A tyrosine on one strand of the target lies among the loops of a nanobody (VHH), the binder studied here. The target is an A-factor biosynthesis hotdog domain-containing protein from an unclassified Streptomyces, possibly just one domain of it.

Target sequence: MDPADLRHPFLFDHETDHVPGMALLEAARQAVALRSAGRLVRPLGGRMTASHFTEHAPPAVVESAAYGRTAVFRFRQGGVVTAGGVLRYQ

Starting nanobody: QVQLVESGGGLVQAGGSLRLSCAASGSIFSILLAGWYRQAPGKQRELVATITDSGSTNYADSVKGRFTISRDNAKNTVYLQMNSLKPEDTAVYYCRHFVDTEEGLGDYWGQGTQVTVSS

Structure prediction before any mutation:
């Protein structure tokens, strides 16, 4: 699986009728900030891989956890993981 | 129901090596994030190493270059290779896994395994 940064252009090729990758990354950042009670707000870097398009409906669920300065996230839609990745913090 | 079972702890002389294992039992789709923590007597539990499902690792400064975290997804097992051990590494070591299961996501701890490094 190829590494990607938060601005990977691959995701922009799928913006027509789907949730754009930048929106997924922002949702992941907010989910980690919420679950860490504000301790992990601004990542230094990360990567995301998409295995499917994330559709606008039904609502996708973001799931995350953080161990120290490393957080992982996944988007799930209709029981299927559509995207996931890692965020790293200071 | 997921259970983490640790093994490989023990007594070793300074400069020696140990390999800790953390096997996950139960119905697991995948381990999304795994880590090793340690707690010495009278100290707070500290994170030692993490590994993600893509294989990205991170280490506490005190163990960089000496410890290596790895995983075998086919066996749902995470390892900590500990080389060049120092008395300061003496602690109870705990594994922690964030896992994807049929019942949803779960965050589990092992029971701990003692590592004692003698001079």
């Amino acid at each position: 699986m190829d590494p990607a940064d938060l601005r990977h252009p691959f995701l922009f090729d799928h913006e027509t009728d789907h949730v754009p990758g930048m929106a997924l990354l922002e949702a992941a950042r907010q989910a980690v900030a919420l679950r860490s009670a504000g301790r992990l707000v601004r990542p230094l870097g990360g990567r995301m891989t998409a295995s499917h398009f994330t559709e606008h409906a039904p609502p996708a669920v973001v799931e995350s956890a953080a161990y120290g300065r490393t957080a992982v996230f996944r988007f799930r839609q209709g029981g299927v993981v559509t995207a996931g990745g890692v965020l790293r913090y200071q | 129901q997921v259970q983490l079972v640790e093994s490989g702890g023990g007594l070793v002389q300074a400069g020696g090596s140990l390999r800790l294992s953390c096997a996950a039992s139960g119905s697991i789709f995948s381990i999304l994030l795994a880590g090793w923590y340690r707690q010495a007597p009278g100290k707070q539990r500290e994170l030692v190493a993490t590994i993600t499902d893509s294989g990205s690792t991170n280490y506490a400064d005190s163990v960089k270059g000496r410890f290596t975290i790895s995983r075998d997804n086919a066996k749902n097992t995470v390892y900590l290779q500990m080389n060049s051990l120092k008395p300061e590494d003496t602690a109870v070591y705990y594994c922690r896994h964030f896992v994807d299961t049929e019942e949803g996501l779960g965050d589990y701890w092992g029971q701990g395994t003692q590592v004692t490094v003698s001079s």

Numbering runs sequentially along each chain, not by an antibody scheme. Every structure and binding verdict here comes from prediction, not from measurement.

That tyrosine is target Y67, initially contacted by binder L33, T50, R96, H97, F98 and D107. Each round mutates the reference, the best binder so far.

L33H changes a CDR1 leucine that rests on target A66, Y67 and V72. Does it improve predicted binding over the reference? No, binding declines. The variant has no reliable pose, and a polar ring probably suits this largely nonpolar patch poorly.

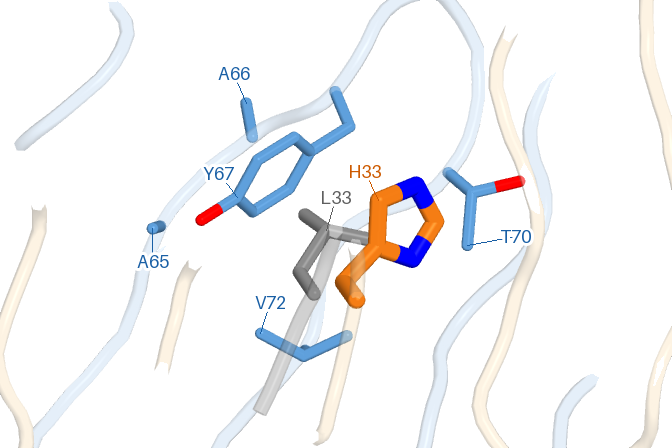
L33H near target A66, Y67 and V72, with the old side chain gray, the new one orange and target residues blue. Here and below, any dashes link polar atoms that lie close in one sampled model; the discussion ignores those that don't recur across predictions.

T50E+F98W alters two neighbors of target Y67: T50 in CDR2, and F98 in CDR3, which also covers target S64, A65 and V72. Does the pair damage modelled binding? It does; binding suffers, and the placement is uncertain. Either the added charge or the larger ring could be responsible.

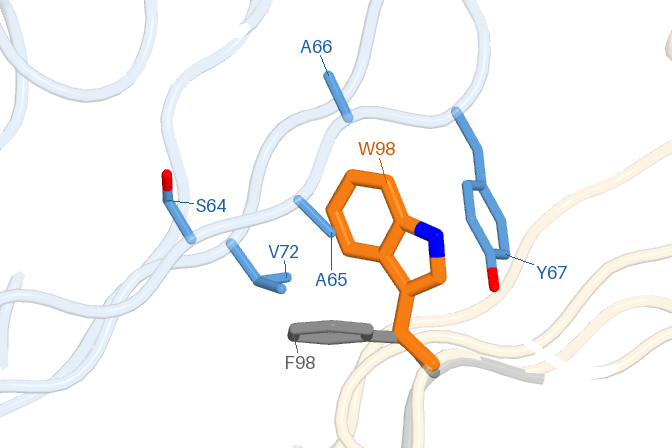
F98W overlaid on the reference pose, near target A65, Y67 and V72.

S30L+L32D changes CDR1, where S30 has no lasting contact and L32 leans on target R74. Will the binder engage more strongly? No, less strongly, by prediction, with no dependable pose. Aspartate might seem a natural partner for arginine, but nothing shows such a pair forming.

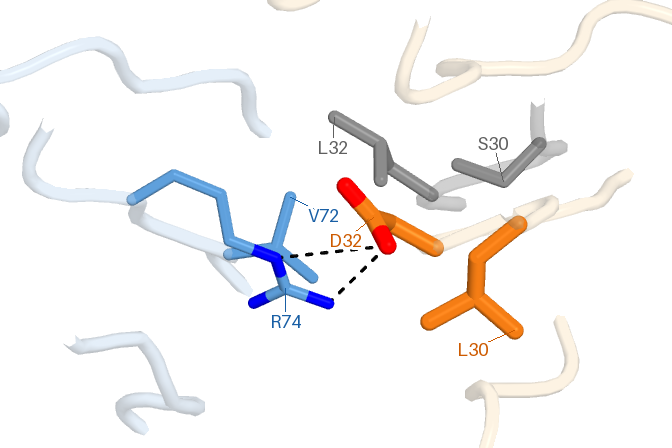
S30L+L32D, with target V72 and R74.

L32V shortens that same leucine against target R74. Is it a downgrade? Yes, a predicted downgrade, without a settled pose. Valine keeps the hydrocarbon character but may lack the reach needed in this arrangement.

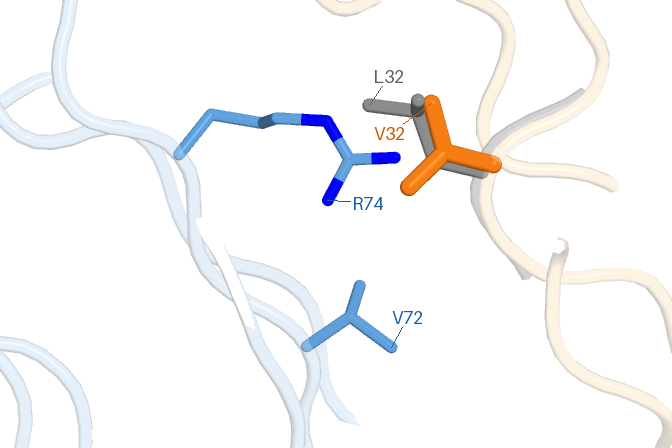
L32V near target V72 and R74.

F98M replaces the ring lying over target S64, A65, Y67 and V72. Has computed binding improved? No, it has declined. No trustworthy pose emerges, and a flexible chain probably cannot supply the flat, rigid surface of phenylalanine.

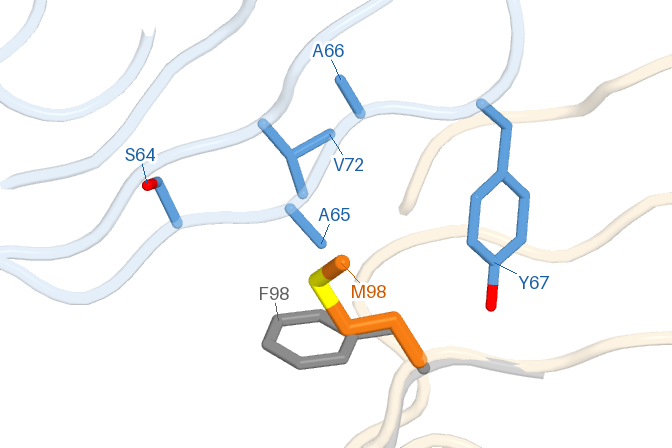
F98M overlaid on the reference pose, near target A65, Y67 and V72.

L32D, this time alone, puts an acid where leucine meets target R74. Does it harm predicted binding? It does, and the pose is unresolved. The aspartate is thus a liability in this reference even without S30L, perhaps because it gives up nonpolar packing.

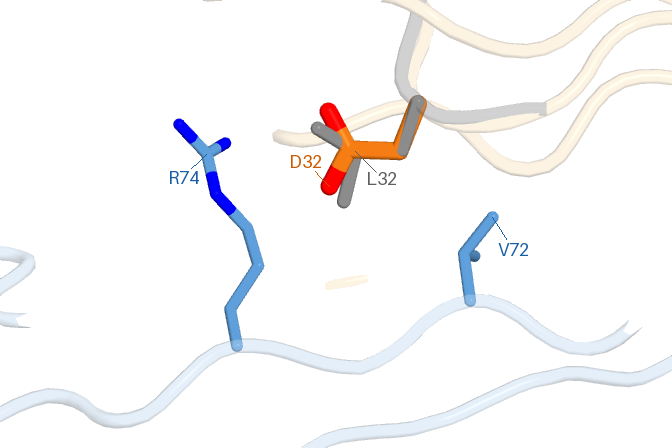
L32D overlaid on the reference pose, with target V72 and R74.

L32Y offers target R74 an aromatic ring in place of the leucine. Will engagement be stronger? No, it is expected to be weaker, with no clear placement. Smaller, charged and larger replacements all fall short, suggesting that the starting pose favors leucine's shape.

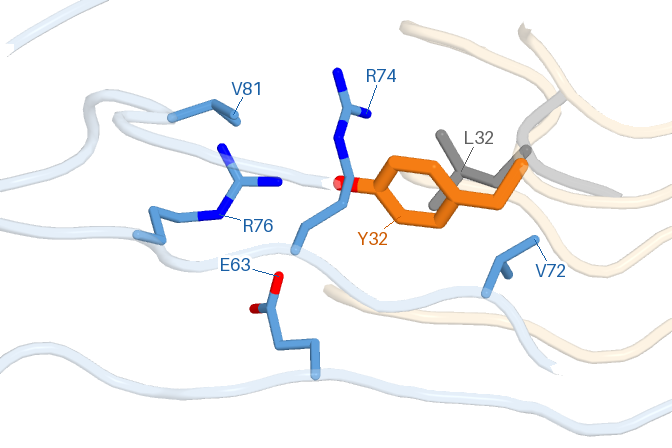
L32Y overlaid on the reference pose, near target R74, R76 and V81.

G35H+F98L enlarges a CDR1 glycine that grazes target Y67 and removes the CDR3 ring packed against that tyrosine. Is this a step down? Yes, modelled binding drops and the pose is doubtful. The result fits a preference for phenylalanine at 98, although histidine could also crowd the site.

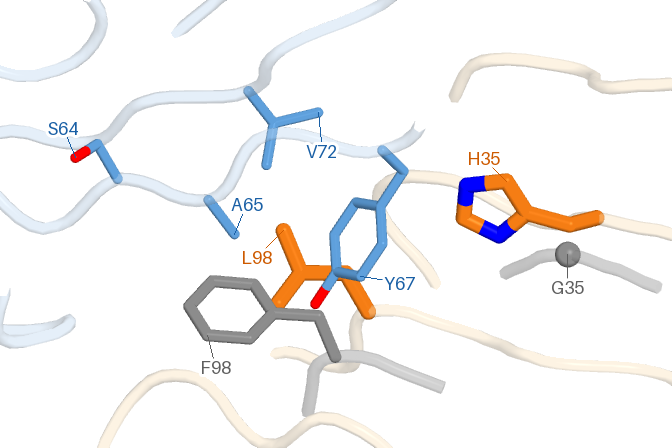
G35H+F98L near target A65, Y67 and V72.

N58E changes a CDR2 asparagine that only brushes target R69 and T70. Does predicted binding improve? Yes, greatly. E58 forms salt bridges with target R69 and R88, so its added length and negative charge likely turn a marginal contact into an anchor. This variant becomes the reference.

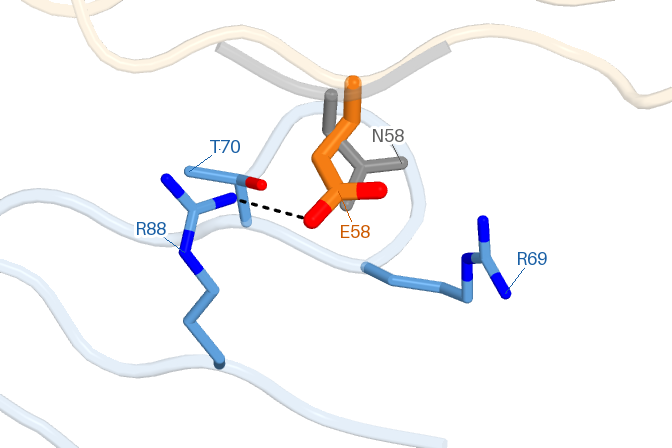
N58E with target R69, T70 and R88.

T52S removes a methyl group from a CDR2 threonine that sits against target V86. Does it damage computed binding? It does, severely, leaving no reliable pose. Serine keeps the hydroxyl, so threonine's branched shape and nonpolar contact are probably what matter.

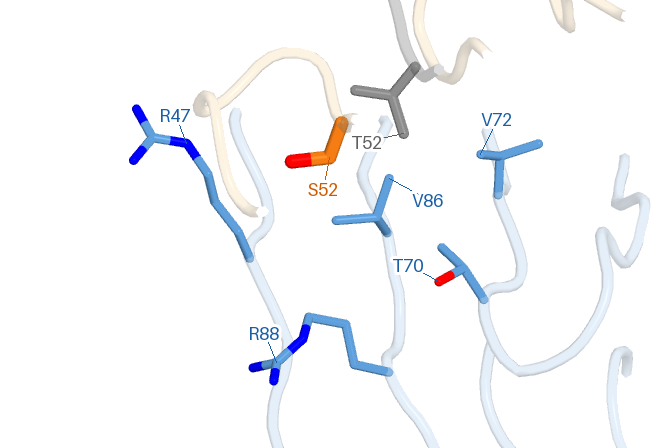
T52S near target V72 and V86.

T52L+D107L changes that neighbor of target V86 along with CDR3's D107, which hydrogen-bonds to and packs against target Y67. Will the binder hold more strongly? No, far less strongly in the prediction, and its placement is unclear. Leucine cannot make the aspartate's hydrogen bond and may be too large at 52, but the two effects cannot be separated.

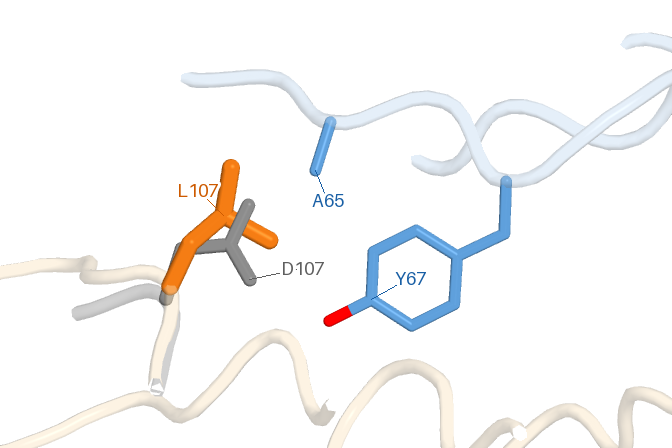
D107L overlaid on the reference pose, with target A65 and Y67.

A34G+S54V+D100I spans all three CDRs. A34 scarcely meets target Y67, S54 hydrogen-bonds to target R47, and D100 forms a salt bridge with target R76. Is the variant a downgrade? Yes, a large predicted one, with no credible pose. Losing both polar partners for the arginines is a plausible cause, though glycine may also loosen CDR1.

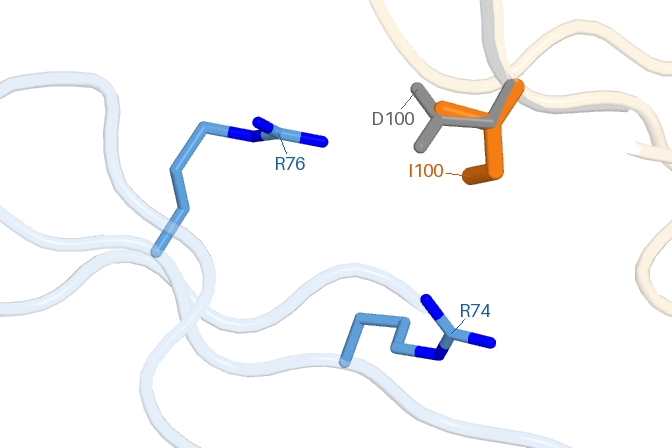
D100I overlaid on the reference pose, with target R74 and R76.

L33V trims the CDR1 leucine, now resting on target Y67 and V72. Has modelled binding improved? Yes, it has, and the variant becomes the reference. V33 keeps both contacts and adds target T70 as the pose shifts. Binder L32 moves from target R74 to V86, and binder D53 switches its salt bridge from target R74 to R47. Binder Y37 gains a hydrogen bond to the backbone of target A66, while binder S56 loses one to target R88. The smaller nonpolar side chain may let the whole nanobody settle differently.

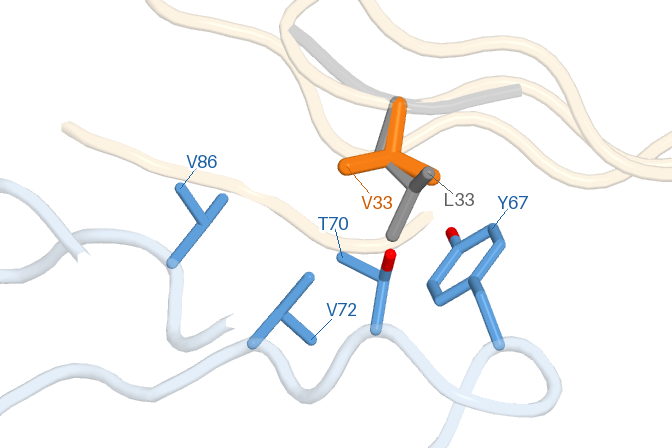
L33V with the old binder overlaid on the new pose, near target Y67, T70 and V72.

A34V+G35R+D53E enlarges two residues at the fringe of target Y67 and lengthens the CDR2 acid paired with target R47. Does this hurt predicted binding? It does, badly, and no firm pose remains. The charge at 53 is preserved, so crowding or altered salt-bridge geometry may be at fault, with no single mutation isolated.

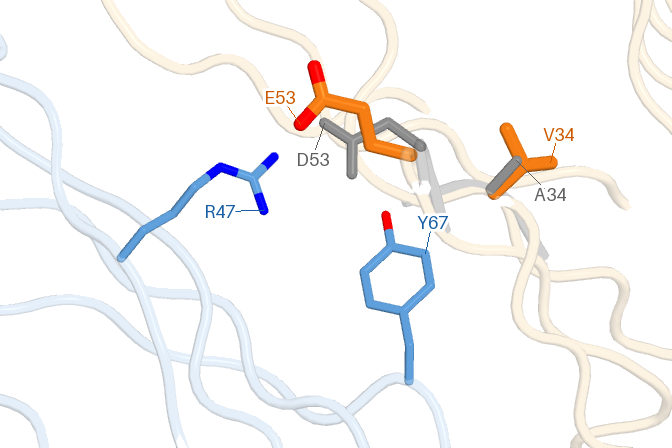
A34V and D53E overlaid on the reference pose, with target R47 and Y67.

E102R+L105F changes CDR3. E102 has no consistent partner, while L105 touches target G84 and hydrogen-bonds through its backbone to target R74. Will engagement be stronger? Yes, stronger by prediction, and both mutations carry forward. F105 keeps the backbone bond and spreads over target T49, R74, V81, A83 and G84, where the small alanine and glycine plausibly leave room for a ring. R102 finds no stable partner, but its charge reversal could still contribute.

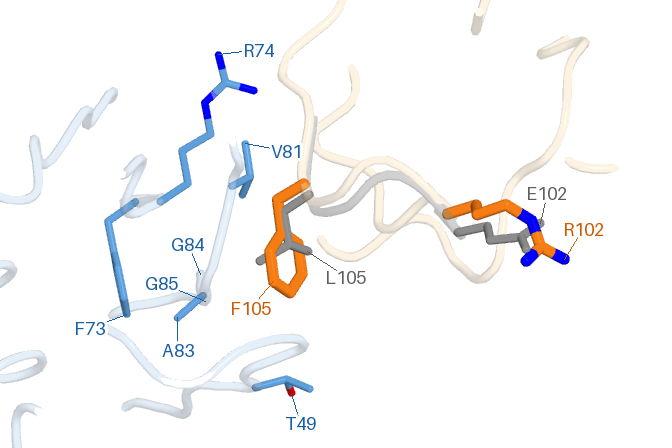
E102R+L105F near target T49, R74, V81, A83 and G84.

L32D+A34F+F105Y alters the leucine on target V86, the alanine skimming target Y67 and the ring just introduced. Is it a downgrade? No, a computed upgrade, and all three enter the reference. Y105 hydrogen-bonds to target T49 and keeps its contacts with target R74, A83 and G84, though not V81. D32 has no lasting contact, and F34 still only skims target Y67. Binder I31 now packs against target R47, M48 and T49, while binder V33 leaves target V72.

The new hydroxyl and the I31 packing may both help, but no mutation can be credited alone. L32D, unfavorable earlier, is tolerated in this combination, perhaps because the pose has changed.

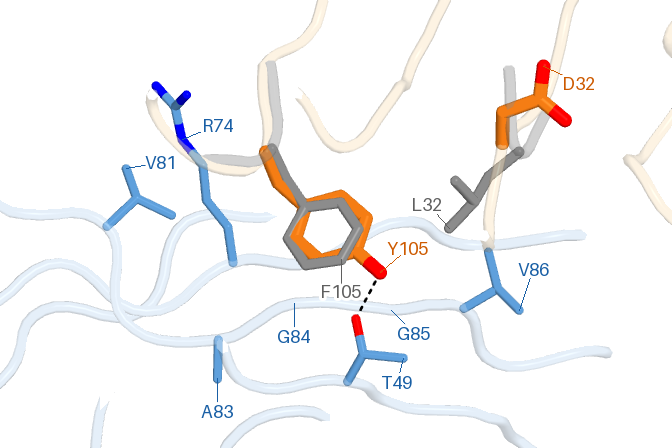
L32D and F105Y near target T49, R74, G84 and V86.

S30L+Y105N changes a serine at the edge of target T49 and the tyrosine that bonds to T49 and covers target R74, A83 and G84. Does predicted binding improve? No, it declines sharply, with no dependable pose. Asparagine can form hydrogen bonds but lacks the ring's reach and surface, a likely cost, though S30L may share the blame.

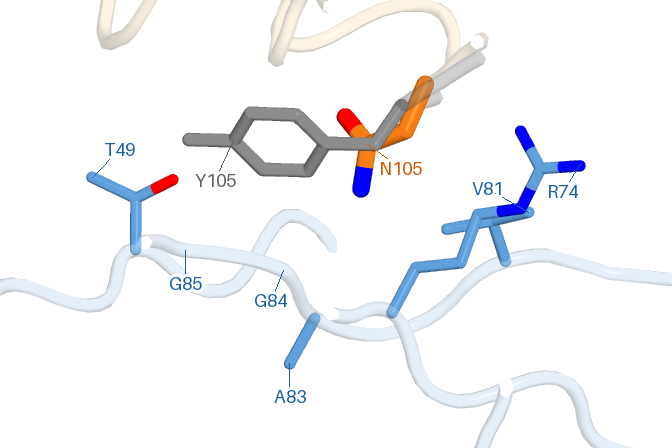
Y105N near target T49, R74, A83 and G84.

D53W replaces the aspartate paired with target R47. Does it damage modelled binding? It does, heavily, and the binder cannot be placed reliably. Tryptophan can stack on arginine, but here it probably cannot make up for the lost salt bridge, and its bulk may not fit.

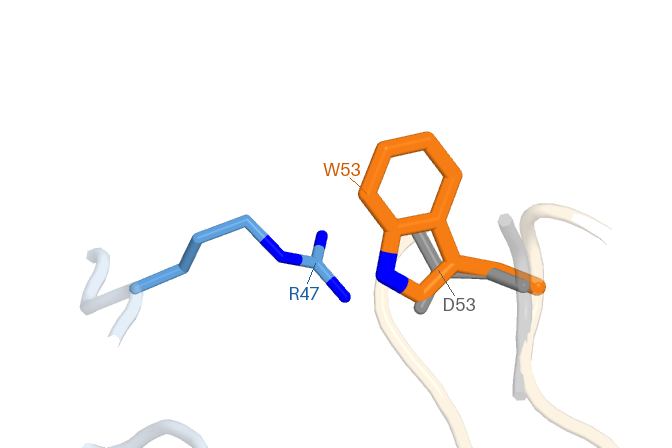
D53W overlaid on the reference pose, with target R47.

V33I+F34Y+G104D changes the valine packed against target Y67, the phenylalanine glancing off it, and a CDR3 glycine just within reach of target V81. Will the binder engage more strongly? No, it is predicted to engage far less strongly, without a settled pose. Extra bulk at 33 or an acid replacing the flexible glycine could interfere, but the contacts do not identify the cause.

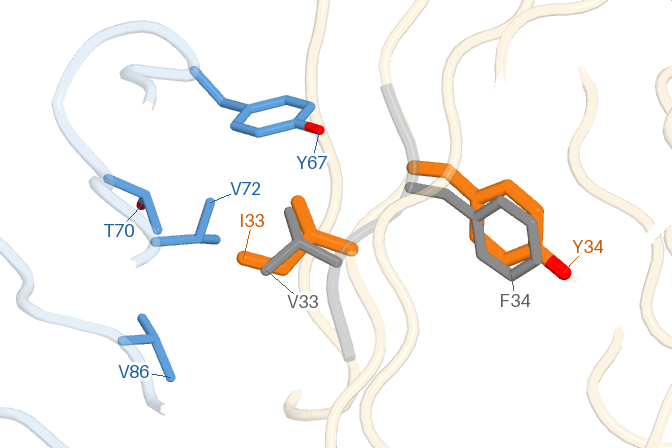
V33I and F34Y near target Y67, T70, V72 and V86.

The best design overall carries L32D+V33 in CDR1 together with A34F, N58E, E102R and L105Y, the valine coming from L33V. It has a confidently modelled interface and is predicted to bind far better than the start.

Final nanobody: QVQLVESGGGLVQAGGSLRLSCAASGSIFSIDVFGWYRQAPGKQRELVATITDSGSTEYADSVKGRFTISRDNAKNTVYLQMNSLKPEDTAVYYCRHFVDTREGYGDYWGQGTQVTVSS

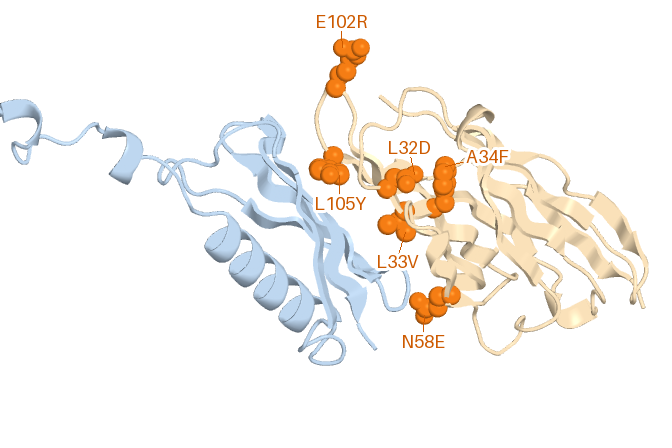
The final complex, with the target pale blue, the binder pale orange and side chains that differ from the start as orange spheres.

The predictions favor a binder that surrounds target Y67. Binder V33, T50, R96 and F98 pack against it, while D107 and the backbones of H97 and F98 supply hydrogen bonds. Binder Y37 and R96 also bond to the backbone of target A66. Position 33 appears to need a small nonpolar side chain, and 98 does best with phenylalanine.

Nearby, the predictions favor an aromatic ring at binder 105 over target R74, A83 and G84, with tyrosine also reaching target T49. Binder I31 adds nonpolar packing across target R47, M48, T49 and V86. Acids suit the flanking arginines: binder D53 pairs with target R47, and binder E58, which first forms salt bridges, ends up against target G68 and R69, hydrogen-bonded to the R69 backbone.

The computed results argue against histidine at binder 33, serine in place of T52, bulk in place of the acid at 53, and removing the ring at 98 or, less certainly, at 105. They also suggest judging a side chain in its current pose, since what position 32 tolerates depends on the design around it.